The target was a DUF4440 domain-containing protein: MNADEKAVADVLNQYEAALNASSTRAVMLLYADDGVFMPQHFQSSVGAEAIRSAYDIVFDAIQLTVKFAVQEIRQLSPDWVVARTNSAGSVKIHATGESKAEANQELFLFQKVAGTWKIARYAFSTTNPAAV

The starting nanobody, numbered sequentially along its chain, was: EVQLQASGGGLVQAGGSLRLSCAASRSSFKFANAGWYRQAPGKQRELVASITTGGITNYPDSVKGRFAISRDNAENTVYLQMNSLKPEDTAVYYCNTRLILDVEFWGQGTQVTVSS

A model of the two together, with the target as the first chain:
């Protein structure tokens, strides 16, 4: 990995830590101002206010305990890097105390903004078996 | 703590109508996809209507044209309008919501009985 790809790997580590800390503030530091969060089964959250609201809702409802495994980091241009990850762990539901297994595959597009790598686009889909 | 409260069931004559309500206790409802399911004695639970956060609806053929799901995000409530009811619609009806990461909540259900 080149230096930019190593810097993106560090942002991915910070993202994992932010999720496990239930810290919307920490997540928002990692997103570009015009970033897009694309959760499975839901319309995209576009821009900082929509993204903040989405993560506030998630962290109010659940506690994540997850690990990301980087499968691929590839620089596409001086200011653009794509990353592909798998994640696994658990989700504890605050309202009921119940926990369930969490597993996803993720696609991140990173943009270099004023010398710092930011999440420009993030999408995930479950790797858990379909229900039924 | 009750997360979803389903209501509006009861006894109705065939050809009649009922409107079910499902009230969510948490404001996170507006960020959830929602659905209604039913389960008759001795049968598996089946989806009868779903609605996304963006308002896209889906119905199985058995109820399409007779049932209509809607949501009111200000009231944290999802509704099921059931028209042209048949004895085969007799079941316990359950509402469900699903947040990001497949976080699900289920209501306790409300009985619908359609007499001929």
């Amino acid at each position: 990995m080149n230096a930019d790809e190593k810097a993106v790997a560090d942002v991915l580590n910070q993202y994992e830590a932010a999720l496990n800390a239930s810290s919307t503030r920490a997540v928002m530091l990692l997103y570009a101002d015009d970033g897009v969060f694309m959760p499975q089964h839901f319309q995209s959250s576009v821009g900082a206010e929509a993204i903040r609201s989405a993560y506030d809702i998630v962290f109010d409802a659940i506690q994540l305990t997850v690990k990301f495994a980087v499968q691929e980091i590839r620089q596409l241009s001086p200011d653009w890097v794509v990353a592909r990850t798998n994640s696994a762990g658990s989700v504890k539901i605050h309202a009921t105390g119940e926990s369930k297994a969490e597993a996803n595959q993720e696609l991140f597009l990173f943009q270099k903004v004023a010398g710092t790598w930011k999440i420009a686009r993030y999408a995930f889909s479950t790797t858990n078996p379909a229900a039924v | 703590e009750v997360q979803l409260q389903a209501s509006g069931g009861g006894l109705v004559q065939a050809g009649g109508s009922l409107r079910l309500s499902c009230a969510a206790s948490r404001s996170s409802f507006k960020f959830a996809n929602a659905g209604w399911y039913r389960q008759a004695p001795g049968k598996q639970r089946e989806l009868v209507a779903s609605i996304t956060t963006g308002g896209i609806t889906n119905y199985p053929d058995s109820v399409k044209g007779r049932f209509a799901i809607s949501r009111d995000n200000a009231e944290n409530t999802v509704y099921l309008q059931m028209n042209s009811l048949k004895p085969e619609d007799t079941a316990v009806y359950y509402c469900n919501t699903r947040l990001i990461l497949d976080v699900e909540f289920w209501g306790q259900g409300t009985q619908v009985t359609v007499s001929s």

All structures and outcomes described here were computed predictions, assessed at the interface, and none was measured.

The first mutant combined p.Ser28Thr and p.Phe31Leu in CDR1 with p.Phe105Tyr in CDR3. Ser28 had grazed the target's helical Ile57, Phe31 had rested against it, and Phe105 had lain on target Ile93 and Ala95. The mutant ranked worse, leaving the starting design as the template. Thr28 and Leu31 both met Ile57, while Tyr105 kept only Ile93. No single substitution could be blamed.

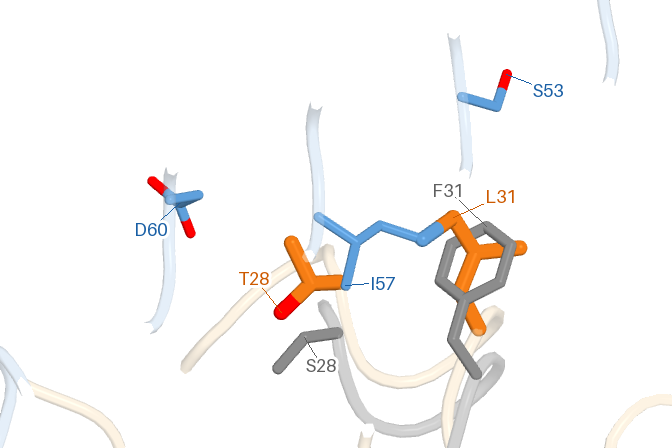
Substitutions p.Phe31Leu and p.Ser28Thr, with old side chains gray, new ones orange, and target Ser53, Ile57 and Asp60 blue. In every panel, a dashed line is a polar contact in that particular model; the text counts only contacts that most of the models share.

Next came p.Thr53Gln and p.Gly54Ala in CDR2, with p.Leu101Tyr in CDR3. Thr53 had contacted target Phe42, Gly54 had brushed Gln43, and Leu101 had sat against Leu64 and Phe124. This combination ranked better and became the template. Tyr101 retained leucine's contacts, including a backbone hydrogen bond to target Lys100, and added Val58, Ile62 and Glu102. As the new CDR2 residues made only slight contact, fuller packing by the ring was the likeliest explanation, though it was not tested alone.

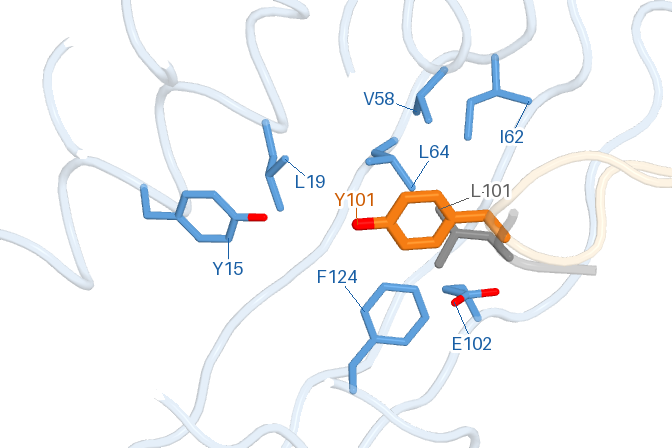
Substitution p.Leu101Tyr among target Val58, Ile62, Leu64, Glu102 and Phe124.

In CDR1, p.Arg26Lys, p.Ala32Ile and p.Asn33Phe were made together. Arg26 had formed a salt bridge and hydrogen bond with target Asp60, and Ala32 had grazed Phe42. Asn33 had leaned on target Phe42 and hydrogen-bonded to the His41 backbone. The set was predicted to be deleterious. Ile32 reached Phe42, but Lys26 scarcely met Asp60 and Phe33 found no stable partner, suggesting that added packing did not repay the lost polar bonds.

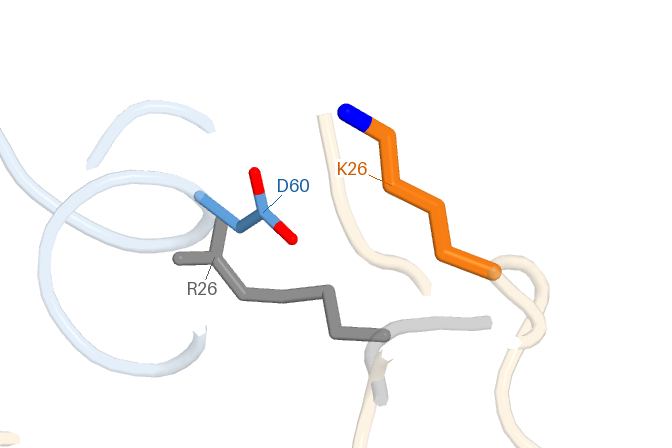
Substitution p.Arg26Lys beside target Asp60, with the old binder overlaid on the new pose.

A CDR3 mutant carried p.Arg98Asp, p.Leu99Pro and p.Tyr101Trp. Arg98 had skimmed target Phe42, Leu99 had contacted Ile57, and Tyr101 had occupied the site around Leu64. It ranked far worse. Although Trp101 additionally reached target Leu19 and Phe37, the binder shifted: Asp98 and Pro99 met target His41, and Asn33 lost both partners. The bulkier ring, proline's constraint or the charge reversal might have displaced the loop.

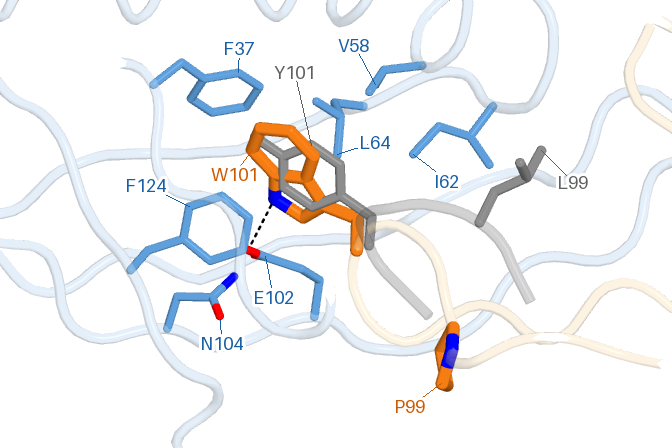
Substitutions p.Tyr101Trp and p.Leu99Pro with target Phe37, Leu64, Glu102 and Phe124.

Substitutions p.Ala32Tyr, p.Asn33Pro and p.Arg98Lys altered three neighbours of target Phe42, of which Asn33 had also bonded to His41. The result ranked worse than the template. Tyr32 lay against target Phe42 and Ile57, Lys98 stayed marginal, and binder Phe31 left Ile57. Pro33 still touched Phe42, but proline cannot donate a hydrogen bond, which plausibly contributed.

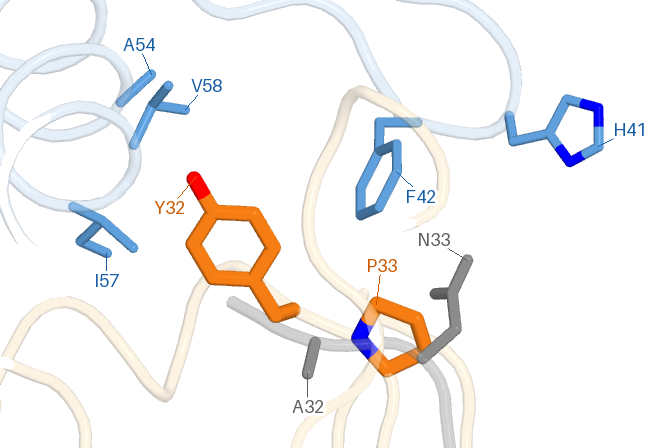
Substitutions p.Ala32Tyr and p.Asn33Pro near target His41, Phe42 and Ile57.

Another mutant joined p.Arg26Asn, p.Tyr101Asn and p.Asp102Gln. Arg26 and Asp102 had formed salt bridges with target Asp60 and Lys100, respectively, while Tyr101 had filled its largely hydrophobic site. The predicted effect was strongly deleterious. The binder could not be placed reliably, perhaps because the ring and both charges were removed at once.

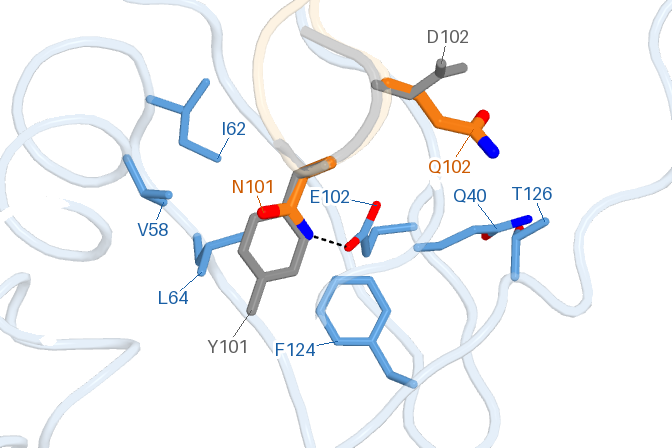
Substitutions p.Tyr101Asn and p.Asp102Gln with target Ile62, Leu64, Glu102 and Phe124.

The single substitution p.Phe29Leu changed a CDR1 residue with no persistent target contact. It ranked better and was carried forward. Leu29 also lacked a partner, but binder Phe31 gained target Pro39, Phe42 and Ala54, while Leu99 left Ile57. The benefit was probably indirect, arising from repacking of the loop.

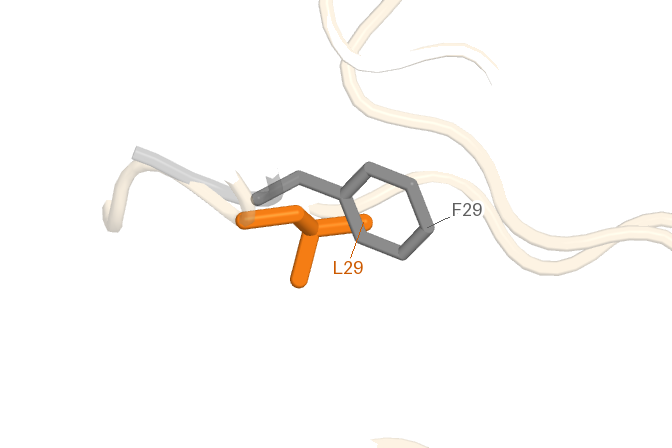
Substitution p.Phe29Leu, with no target residue near enough to draw.

In CDR2, p.Thr52Ser replaced another residue without a steady partner. It was predicted to be neutral and was not retained. Ser52 likewise stayed off the target, consistent with a dispensable methyl group, although contacts shifted elsewhere.

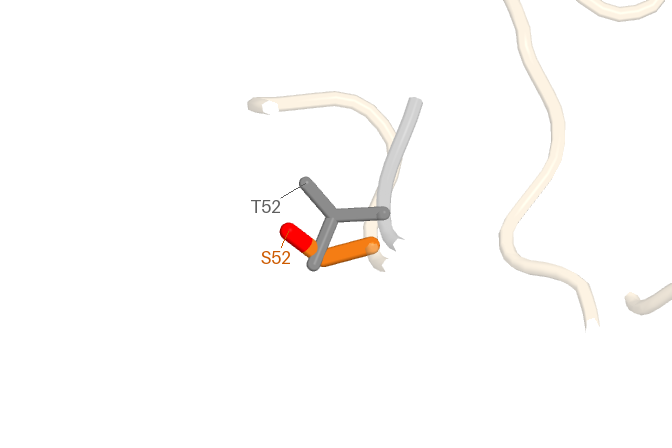
Substitution p.Thr52Ser, with no target residue in range.

The next mutant comprised p.Arg26Gln, p.Lys30Glu and p.Ile100Val. In this template Arg26 had only brushed target Asp60 and Ala95, and Lys30 had brushed Ser53 and Ile57. Ile100 had nestled among target Phe37, Pro39, Phe42, Val58 and Phe124. The mutant ranked worse. Gln26 and Glu30 held no contacts, and Val100 lost Phe37 and Phe124, suggesting that valine was too short, though the charge changes might also have mattered.

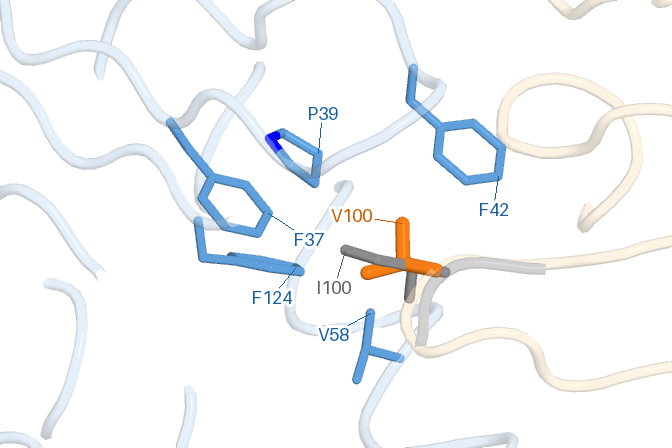
Substitution p.Ile100Val among target Phe37, Pro39, Phe42, Val58 and Phe124.

Made alone, p.Phe105Tyr added a hydroxyl to a ring resting on target Ile93. The ranking hardly moved, and the template stood. Tyr105 lightly touched target Ala61, Ile93 and Ala95, so this position appeared to tolerate either ring.

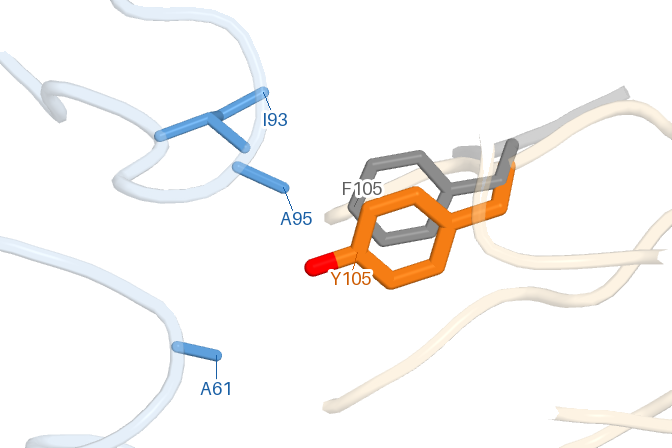
Substitution p.Phe105Tyr near target Ala61, Ile93 and Ala95.

With p.Asn33Ser, the residue that had engaged target His41 and Phe42 was shortened. This was predicted to be deleterious. Ser33 lost the hydrogen bond and only skimmed Phe42. Asparagine apparently supplied a combination of reach and polarity that serine, proline and phenylalanine lacked.

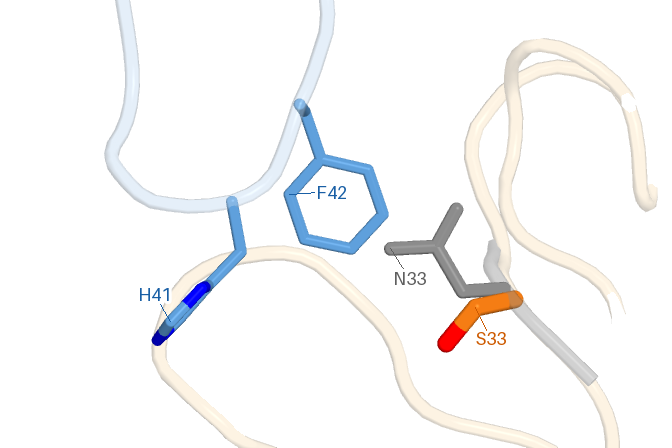
Substitution p.Asn33Ser beside target His41 and Phe42.

The adjacent p.Ala32Gly trimmed a residue in glancing contact with target Phe42. A worse ranking followed. Gly32 kept that slight contact, but binder Phe31 lost target Pro39 and Phe42, possibly because glycine loosened CDR1. The neutral p.Thr52Ser had lost the same contacts, however, so they were not a sufficient explanation.

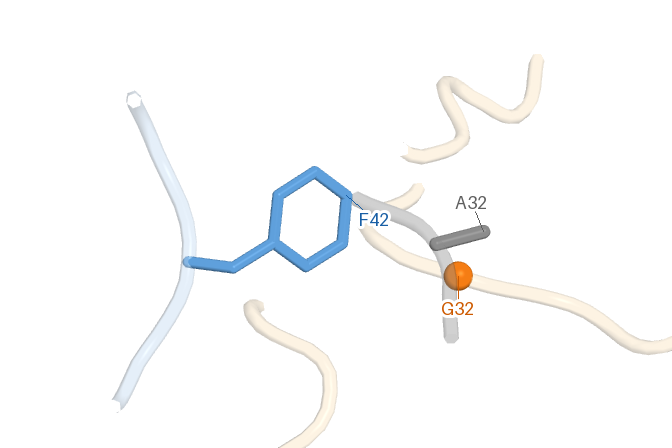
Substitution p.Ala32Gly beside target Phe42.

Substitution p.Leu99Phe enlarged a CDR3 residue that had grazed target Phe42 and Ala61. It ranked worse. Phe99 gained target Ile57, but binder Val103 lost Ile93 and Phe31 lost Pro39 and Phe42. The ring may have crowded its neighbours.

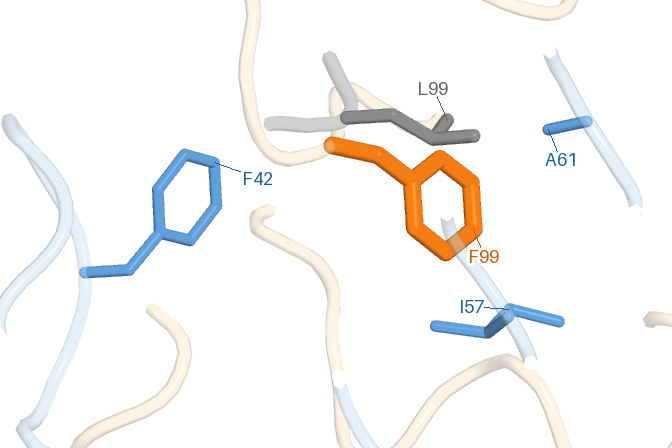
Substitution p.Leu99Phe near target Phe42, Ile57 and Ala61.

Then p.Leu99Phe was combined with p.Ser27Asp and p.Ile100Leu. Ser27 and Leu99 had both brushed target Ala61, and Ile100 had occupied the hydrophobic patch spanning Phe37 to Phe124. The prediction was deleterious. Asp27 had no stable contact, Phe99 met target Ile57, Leu100 lost Phe124, and binder Asn33 lost its bond to His41. Altered CDR3 shape may have disturbed CDR1, but the contributions could not be separated.

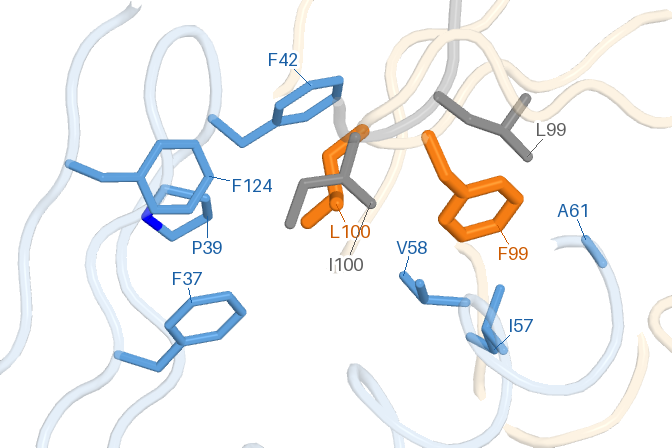
Substitutions p.Ile100Leu and p.Leu99Phe with target Phe37, Phe42, Ile57 and Phe124.

A further mutant brought together p.Phe31Tyr, p.Ala32Tyr and p.Arg98Lys. Phe31 had contacted target Pro39, Phe42, Ala54, Ile57 and Val58, while Ala32 and Arg98 had skimmed Phe42. The set was predicted to be beneficial and was adopted. Tyr31 settled on target Ser53 and Ile57, Tyr32 and Lys98 made only light contact, and Phe105 left Ile93. Binder Glu1 gained hydrogen bonds to target Asp60 and Ala95 and contact with Ala61, which might explain a gain that the local contacts did not. The earlier setback with Tyr32 and Lys98 may thus have reflected Pro33, although the backgrounds differed.

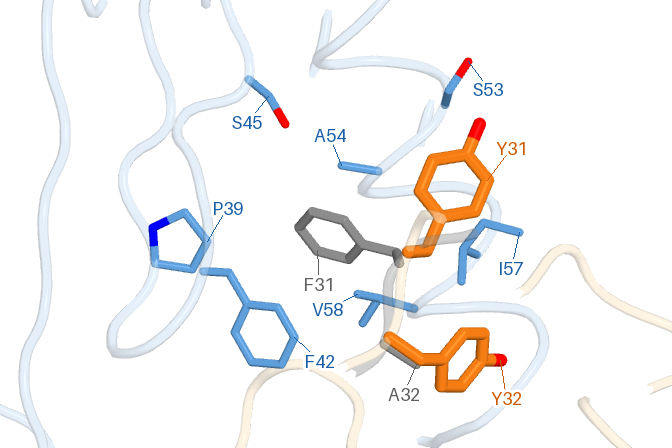
Substitutions p.Phe31Tyr and p.Ala32Tyr near target Pro39, Phe42, Ser53 and Ile57.

The best design carried p.Phe29Leu, p.Phe31Tyr, p.Ala32Tyr, p.Thr53Gln, p.Gly54Ala, p.Arg98Lys and p.Leu101Tyr. It ranked far better than the start, with a confidently predicted interface: EVQLQASGGGLVQAGGSLRLSCAASRSSLKYYNAGWYRQAPGKQRELVASITQAGITNYPDSVKGRFAISRDNAENTVYLQMNSLKPEDTAVYYCNTKLIYDVEFWGQGTQVTVSS

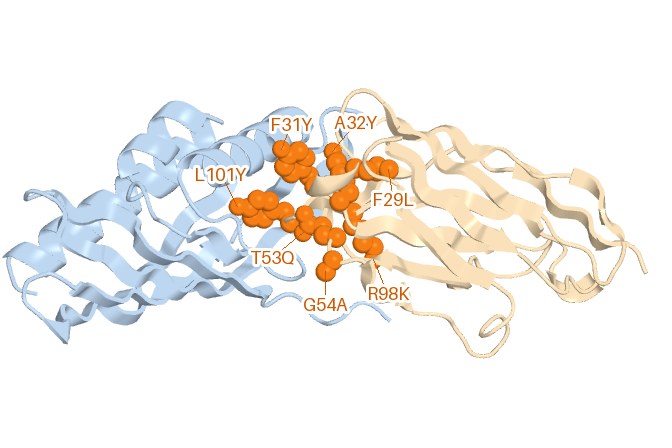
The final complex, with the target pale blue, the binder pale orange and substituted side chains as orange spheres.

Overall, the predictions favored a hydrophobic CDR3 core: isoleucine at 100 against target Phe37, Pro39, Phe42 and Val58, tyrosine at 101 against Ile62, Leu64 and Phe124, and the unvaried Val103 against Ile62 and Ile93. Around it, the modelled interface used hydrogen bonds from Asn33 to target His41, from Gln53 to Gln43, from Glu1 to Asp60 and Ala95, and from the backbone at 101 and 102 to Lys100. The better designs also had leucine at 29 and an aromatic residue at 31 against target Ile57. The predictions disfavored serine at 33, glycine at 32 and phenylalanine at 99 and, in combined mutants, other replacements of Asn33, Ile100 or Tyr101.